# Mutating a minibinder against BcsD

An arginine stands out on a helix of BcsD, a cellulose biosynthesis protein from Brevundimonas sp., its positive charge bordering a stretch of hydrophobic side chains. An 82-residue minibinder is modelled against this site.

Target sequence: MISTSAETLISVAILSVIRSRLGHGSDDFIVAVGERIGAACSFDFNGGLEPFTVAMNDIWAELGFGMVSMSMERGGLLIRHQLPHQGQDSSVWRDTLPLLVEGVYRSWFHHFSTHGTLSRISSSGSELEFIFSE

Starting binder: GVYRDGNTWYADFSDGDRRVYPQMYRDGDYIIAIVDRFDKDDELIEEISVPIQFKDEELFDEIQDSAEEILEVIGELLLKQQ

The predicted pose of the binder on its target:
């Protein structure tokens, strides 16, 4: 079980109220905040998928944004992100955190491959799915 | 309750044991949220400062118009944490 820091809760609260007031008008802004968080993270992209996943999970644990597992699939890299359980009953988390997380992954995978694209496949309960493909 | 003093919004929330004192104001291109947390003996546990940069004046206006709701959500989330 991963607990969320007070700084993260404050940030999510502010972004969530913006989201509730502007709806889809806030999508690009919240994704951009996620991209800035991702760009602020520094880790080595050497090695295979497993060291990469471990490095990402160290960051997700520090931020309190959940955890990731990844697998190579026929259509690309499948990214399964499990959102944190704390705050799960709050629409604050459900409406905003997926966009933040999407932004972080866009930033990380852009560093890895400038030609690839990240797409969200599904969202079910506390799990998000993305696929990164070239 | 939530109240305003000049360009700063304040609030004071309690669950009977703990207290959360959020405040929020604009500093240039930033919205600054500061939150003080106190234990049951009114001892300061921590002070948290969160700067968020905005580049669009419309977003600043919306944040200021929503300041009361923002502080209420902050109080609710932090008091329910743990």
């Amino acid at each position: 079980m991963i607990s969320t820091s007070a700084e993260t809760l404050i940030s999510v609260a502010i972004l969530s109220v913006i989201r509730s007031r502007l709806g889809h008008g806030s999508d690009d802004f919240i994704v951009a905040v996620g991209e800035r968080i991702g760009a602020a993270c520094s880790f080595d992209f050497n090695g295979g998928l497993e060291p990469f996943t471990v490095a990402m999970n160290d960051i997700w644990a520090e931020l309190g944004f959940g955890m990731v597992s990844m697998s190579m699939e026929r259509g690309g890299l499948l990214i399964r992100h499990q959102l944190p359980h704390q705050g799960q009953d709050s629409s604050v988390w459900r409406d905003t955190l997926p966009l933040l997380v999407e932004g972080v992954y866009r930033s990380w995978f852009h560093h890895f491959s400038t030609h690839g694209t990240l797409s969200r496949i599904s969202s079910s309960g506390s799990e998000l799915e993305f696929i990164f493909s070239e | 309750g939530v109240y305003r003093d000049g360009n700063t919004w304040y609030a004071d929330f309690s669950d009977g044991d703990r207290r959360v004192y959020p405040q929020m104001y604009r500093d240039g291109d930033y919205i600054i949220a500061i939150v003080d947390r106190f234990d049951k003996d009114d001892e300061l546990i921590e002070e948290i400062s969160v700067p968020i940069q905005f580049k669009d004046e419309e977003l600043f206006d919306e944040i200021q118009d929503s300041a009361e709701e923002i502080l209420e959500v902050i109080g609710e989330l932090l008091l329910k944490q743990q």

All structures here are computed, and each mutation's effect is inferred from how a model rates the interface, with nothing measured.

The binder initially lays strands 4 and 5, a loop and helix 1 against target residues including I10, I14, V17, I18, R21 and F29. Each trial mutates the working design, the best so far, and is compared with it.

## Trial 1: L78V

What follows from shortening a leucine in binder helix 1?

Prediction: The modelled interface deteriorates. L78 rests against target A6, L9 and I10, whereas the valine variant has no reliable pose. Valine's shorter reach may leave this patch poorly covered.

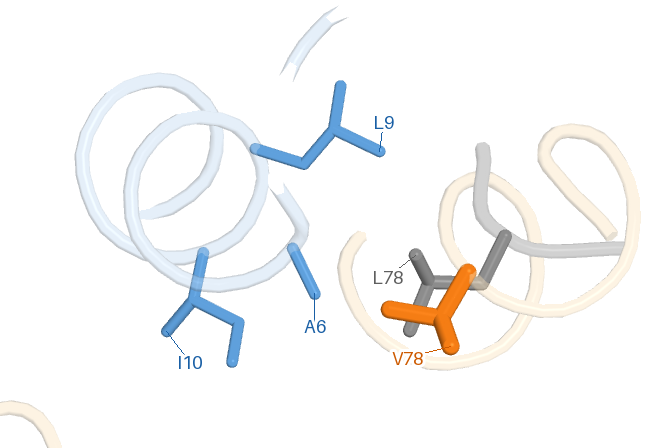
L78V beside target A6, L9 and I10, with the old side chain gray, the new one orange and target residues blue. Here and below, any dashes link polar atoms that lie close in one sampled model; the text counts only contacts that most of the models share.

## Trial 2: E76Y

How does an aromatic ring fare in place of this helix 1 glutamate?

Prediction: The modelled interface is essentially unchanged. Neither side chain makes lasting contact with the target, and the starting binder remains the working design.

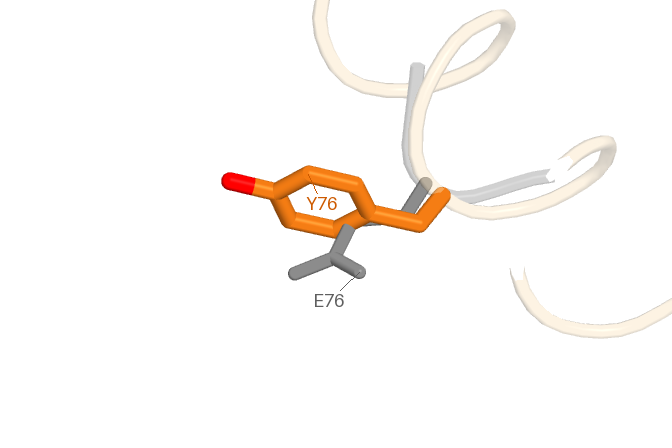
E76Y, with no target residue near enough to draw.

## Trial 3: I70K and V73I

What happens when helix 1 takes a lysine and a larger branched residue?

Prediction: Predicted affinity is far lower. Binder I70 normally covers target I14 and V17, and V73 meets target A13, but the variant cannot be placed with confidence. A charge against hydrophobic residues is a plausible cause, though neither mutation is tested alone.

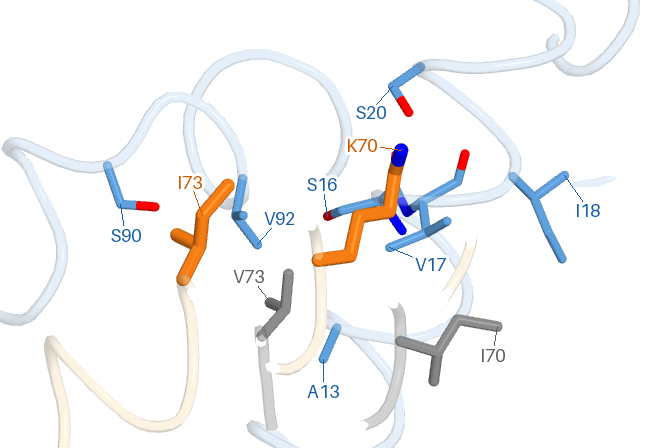
I70K and V73I laid onto the earlier pose, near target A13, V17 and I18.

## Trial 4: S49T and V73L

What comes of adding a carbon each in strand 5 and helix 1?

Prediction: The modelled interface improves, and both mutations enter the working design. Binder position 49 has no consistent target contact either way, while L73 meets target A13 as valine does. Leucine may fill that space better, but the contacts neither explain the gain nor separate the mutations.

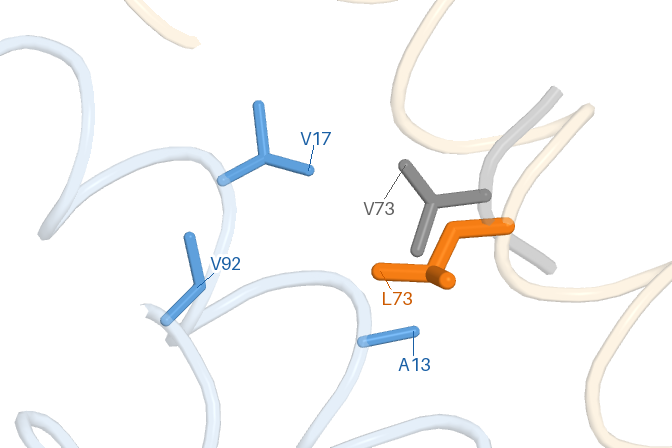
V73L near target A13, V17 and V92.

## Trial 5: Q53E and I63F

How does the binder respond to an acid on strand 5 and a ring in helix 1?

Prediction: Predicted affinity is higher, and both mutations are kept. Binder Q53 makes a backbone hydrogen bond with target R36, whereas E53 lies against that arginine and forms a salt bridge. F63 only grazes target I18, which I63 contacts firmly. Binder M24 and I52 gain contacts with target I14 and L15 respectively, while S66 loses its hydrogen bond to target R21. The charge pair is a likely contributor, though not isolated.

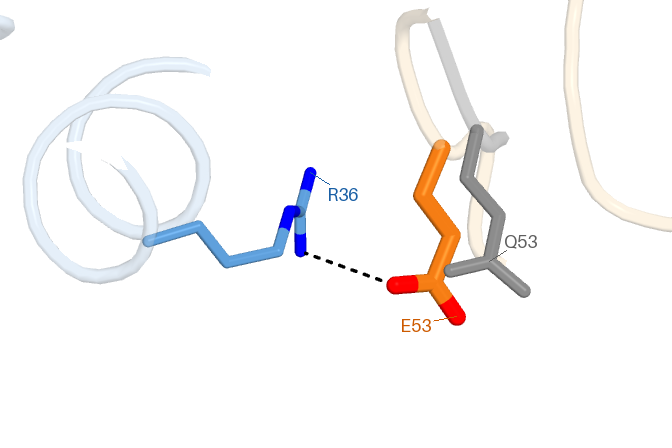
Q53E beside target R36.

## Trial 6: Q81Y

What does tyrosine do at the end of helix 1?

Prediction: Predicted affinity stays about level, so the mutation is set aside. Binder Q81 hydrogen-bonds to the backbone of target T4 and touches L9, while Y81 merely brushes target L9 and Q86. Binder Q82 takes over the bond to T4, perhaps compensating.

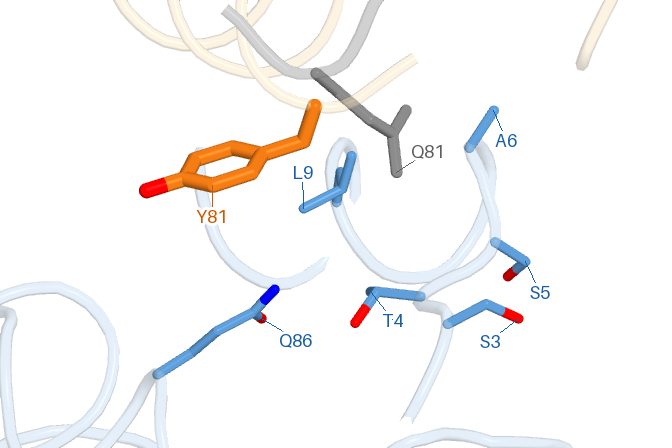
Q81Y near target T4, L9 and Q86.

## Trial 7: L78V and Q81Y

How do these helix 1 mutations behave together?

Prediction: The modelled interface holds roughly steady, and neither is adopted. Binder V78 gives up L78's contact with target A6 and scarcely reaches L9 and I10. Y81 lacks glutamine's bond to target T4 but settles against L9 and Q86, while binder Q82 meets target A6. These neighbours, or the mutations kept since trial 1, may offset valine's shorter reach.

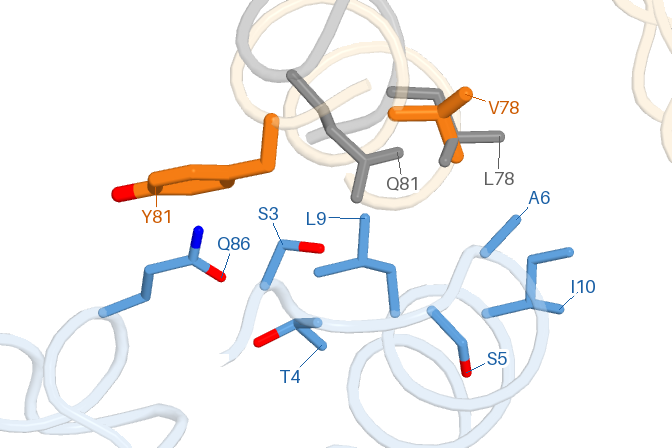
L78V and Q81Y near target A6, L9, I10 and Q86.

## Trial 8: E53D and L59N

What results from a shorter acid on strand 5 and an amide in helix 1?

Prediction: The modelled interface deteriorates sharply, leaving no trustworthy pose. In the working design, E53 pairs with target R36 and L59 lies against target F29. Aspartate may fall short of the arginine, and polar asparagine may suit the ring poorly; either could be responsible.

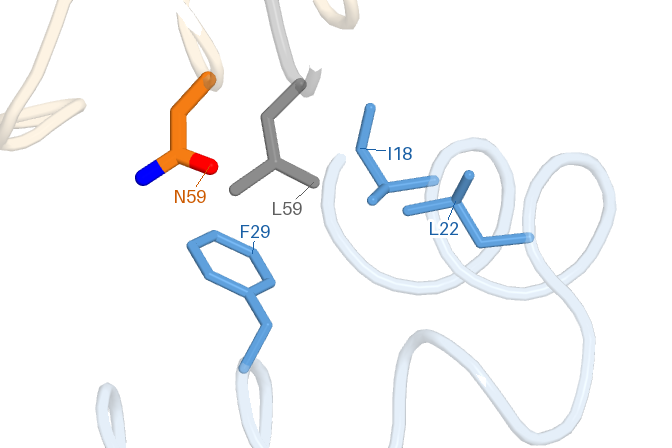
L59N near target I18, L22 and F29.

## Trial 9: E76Y and Q81Y

What is the effect of both tyrosines on helix 1 at once?

Prediction: The modelled interface improves, and the pair joins the working design. Binder E76 has no stable partner and Q81 bonds to target T4, but both tyrosines lie against target D89 and hydrogen-bond to it. Binder K80 adds a salt bridge to that loop aspartate, and L77 gains target L9 and A13. Each tyrosine is neutral alone, which suggests cooperation, although E76Y's solo trial uses an earlier design.

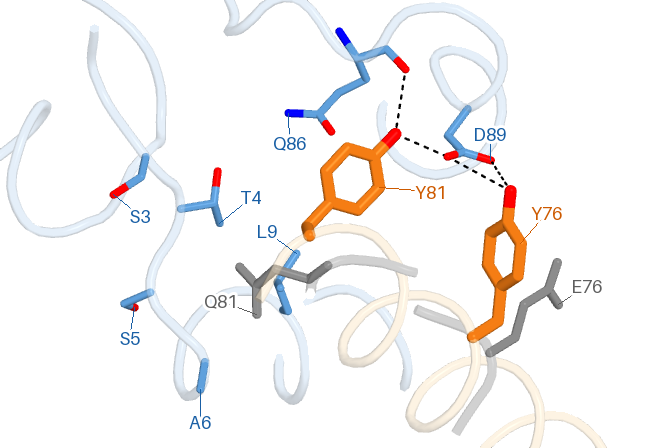
E76Y and Q81Y near target L9, Q86 and D89.

## Trial 10: E62K

What does reversing this charge in helix 1 do?

Prediction: Predicted affinity is lower. Binder E62 touches target I18, R21 and L22 and forms a salt bridge with R21, while K62 retains only L22. Lysine probably suffers from replacing an attraction with a like charge.

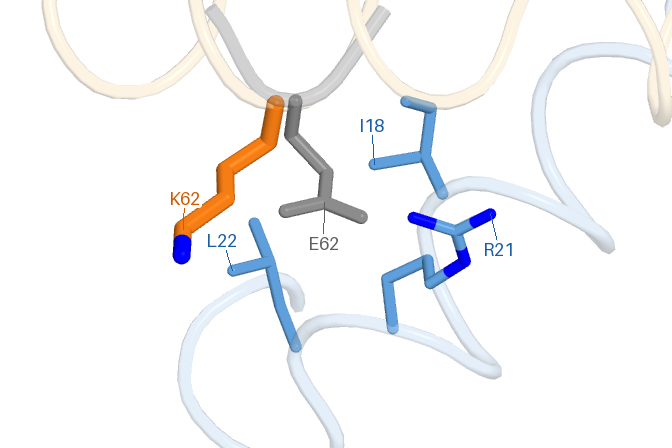
E62K near target I18, R21 and L22.

## Trial 11: E53R and E69I

How does the binder fare when these glutamates become arginine and isoleucine?

Prediction: Predicted affinity is much lower, and the pose becomes uncertain. Binder E53 ordinarily pairs with target R36, while E69 pairs with target R21 and touches V17. Neither replacement can form those salt bridges, and R53 may repel R36, but their shares of the loss are unknown.

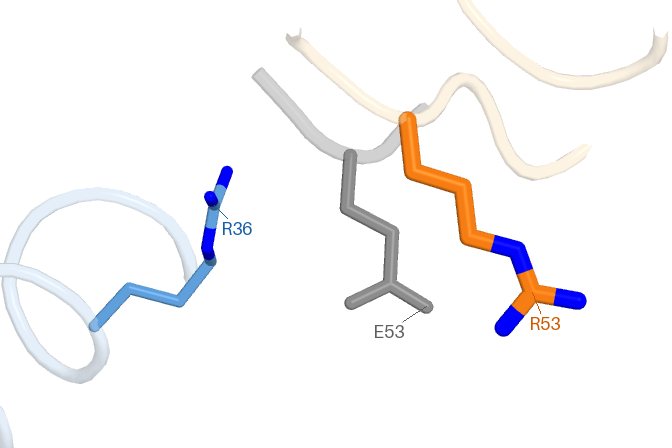
E53R beside target R36.

## Trial 12: S66E

What happens with another glutamate on helix 1 near target R21?

Prediction: The modelled interface deteriorates. Binder S66 only skims target V17, I18 and R21, whereas E66 presses against V17 and R21 and gains a salt bridge to the arginine. However, binder E62 loses its own bridge and its contacts with target I18 and R21. The new acid appears to displace an existing partner.

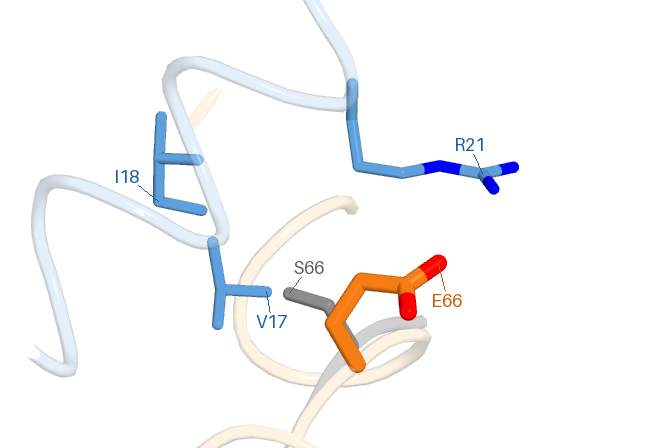
S66E near target V17, I18 and R21.

## Trial 13: I52K

How does lysine serve at this strand 5 position?

Prediction: Predicted affinity is far lower. Binder I52 nestles against target I14 and F29, while K52 instead touches and hydrogen-bonds to target S11. Binder M24 also loses target I14, and E53 loses R36. A polar contact seems a poor exchange for this hydrophobic packing.

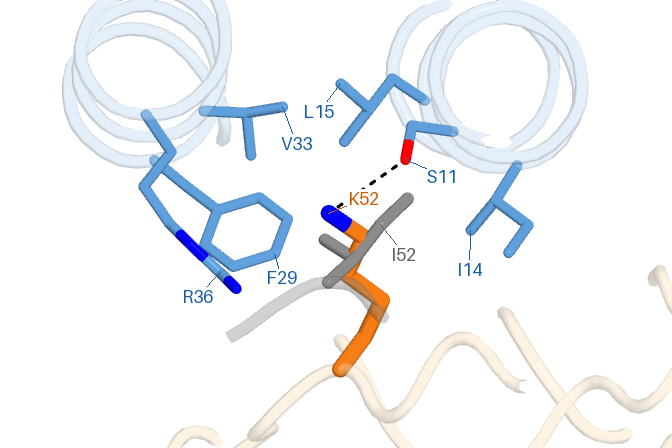
I52K near target S11, I14, F29 and R36.

## Trial 14: E62D

What follows when this helix 1 acid is shortened but keeps its charge?

Prediction: The modelled interface deteriorates. Binder D62 preserves the salt bridge to target R21 but loses glutamate's packing against I18, R21 and L22. Other contacts shift, including binder L59 leaving target F29. Together with E62K, this suggests that the position needs both negative charge and reach.

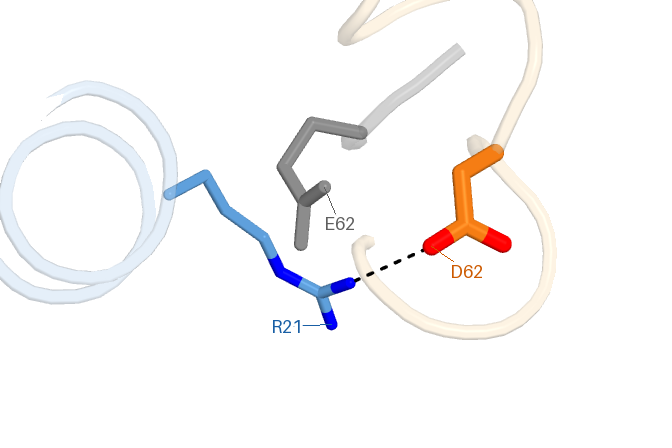
E62D beside target R21, with the old binder laid onto the new pose.

## Trial 15: K55P

What does proline do in the loop before helix 1?

Prediction: Predicted affinity is higher, and P55 is carried forward. Binder K55 hardly touches target A32, whereas proline sits against target F29. Binder F54 regains target I18, although E62 loses I18 and L77 loses target A13. Proline may stiffen the loop while offering the aromatic ring a nonpolar surface.

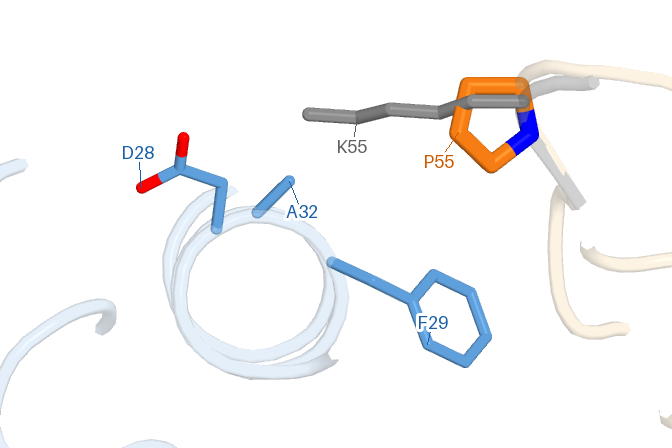
K55P near target D28, F29 and A32.

## Trial 16: A33V and L78F

What comes of larger hydrophobic residues in strand 4 and helix 1?

Prediction: The modelled interface deteriorates severely, with no dependable pose. Binder A33 lies just within reach of target I10 and I14, and L78 already fits against target A6, L9 and I10. Extra bulk at either position may crowd the interface.

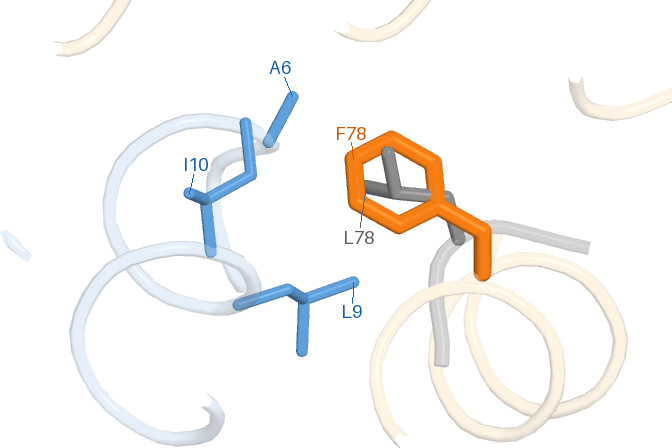
L78F near target A6, L9 and I10.

## Trial 17: E53F and L73A

How do a ring on strand 5 and an alanine in helix 1 affect the design?

Prediction: Predicted affinity is much lower. Binder F53 still touches target R36 but lacks glutamate's salt bridge. A73 keeps target A13 but loses V92, which L73 reaches in the working design. Both losses plausibly matter, as may binder I52 leaving target F29.

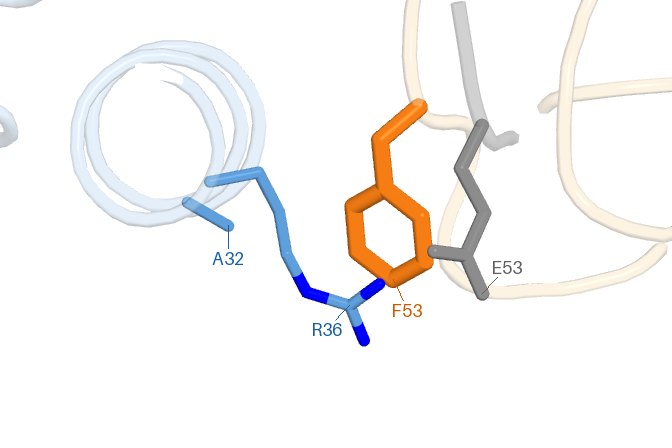
E53F near target A32 and R36.

## Trial 18: E53G and Q82R

What happens with glycine on strand 5 and arginine at the binder's C-terminus?

Prediction: The modelled interface deteriorates greatly. Binder G53 loses glutamate's packing and salt bridge with target R36 and only grazes F29. R82 retains glutamine's contacts with target A6 and L9 but not its hydrogen bond to the T4 backbone. Every variant replacing E53 fares far worse, which implicates that residue, though each carries a second mutation.

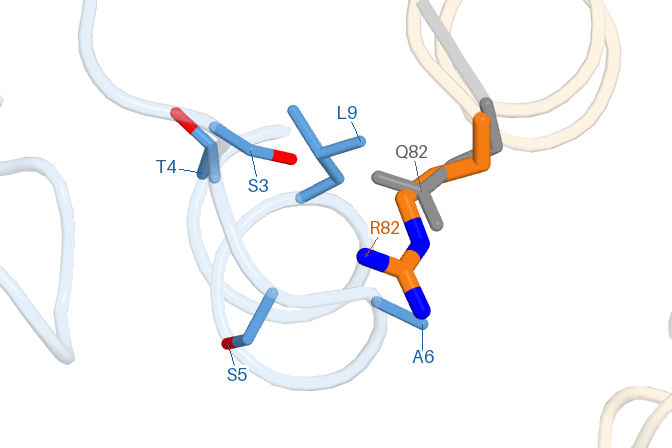
Q82R near target T4, A6 and L9.

## The resulting design

The best design comes from trial 15 and carries S49T, Q53E, K55P, I63F, V73L, E76Y and Q81Y. Its modelled interface is confident, and its predicted affinity is far higher than the starting binder's.

Final binder: GVYRDGNTWYADFSDGDRRVYPQMYRDGDYIIAIVDRFDKDDELIEEITVPIEFPDEELFDEFQDSAEEILELIGYLLLKYQ

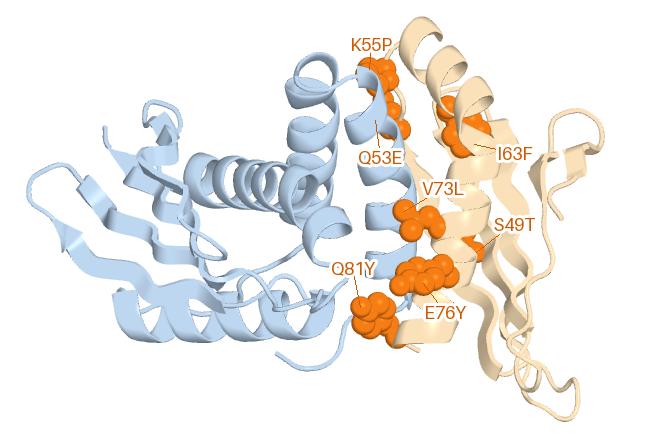
The whole final complex, with the target pale blue, the binder pale orange and side chains that differ from the start as orange spheres.

## What this target wants from a binder

The predictions favor a continuous hydrophobic face. Binder V35, I48, V50, I74 and L78 surround target I10; binder M24, I52 and I70 cover target I14; and binder L73 spans target A13 and V92. Target F29 is met by binder I52, F54, L59 and a proline at 55.

Around that face, the predictions favor matched polar partners: binder glutamates at 62 and 69 for target R21, another at 53 for target R36, and tyrosines at 76 and 81, with K80, for target D89.

They disfavor lysine in the hydrophobic face, a shortened or reversed charge at binder position 62, and a competing acid at 66. Less certainly, because the evidence comes from paired mutations, they argue against replacing binder E53, making position 59 polar, shrinking 73, or enlarging 33 and 78 together.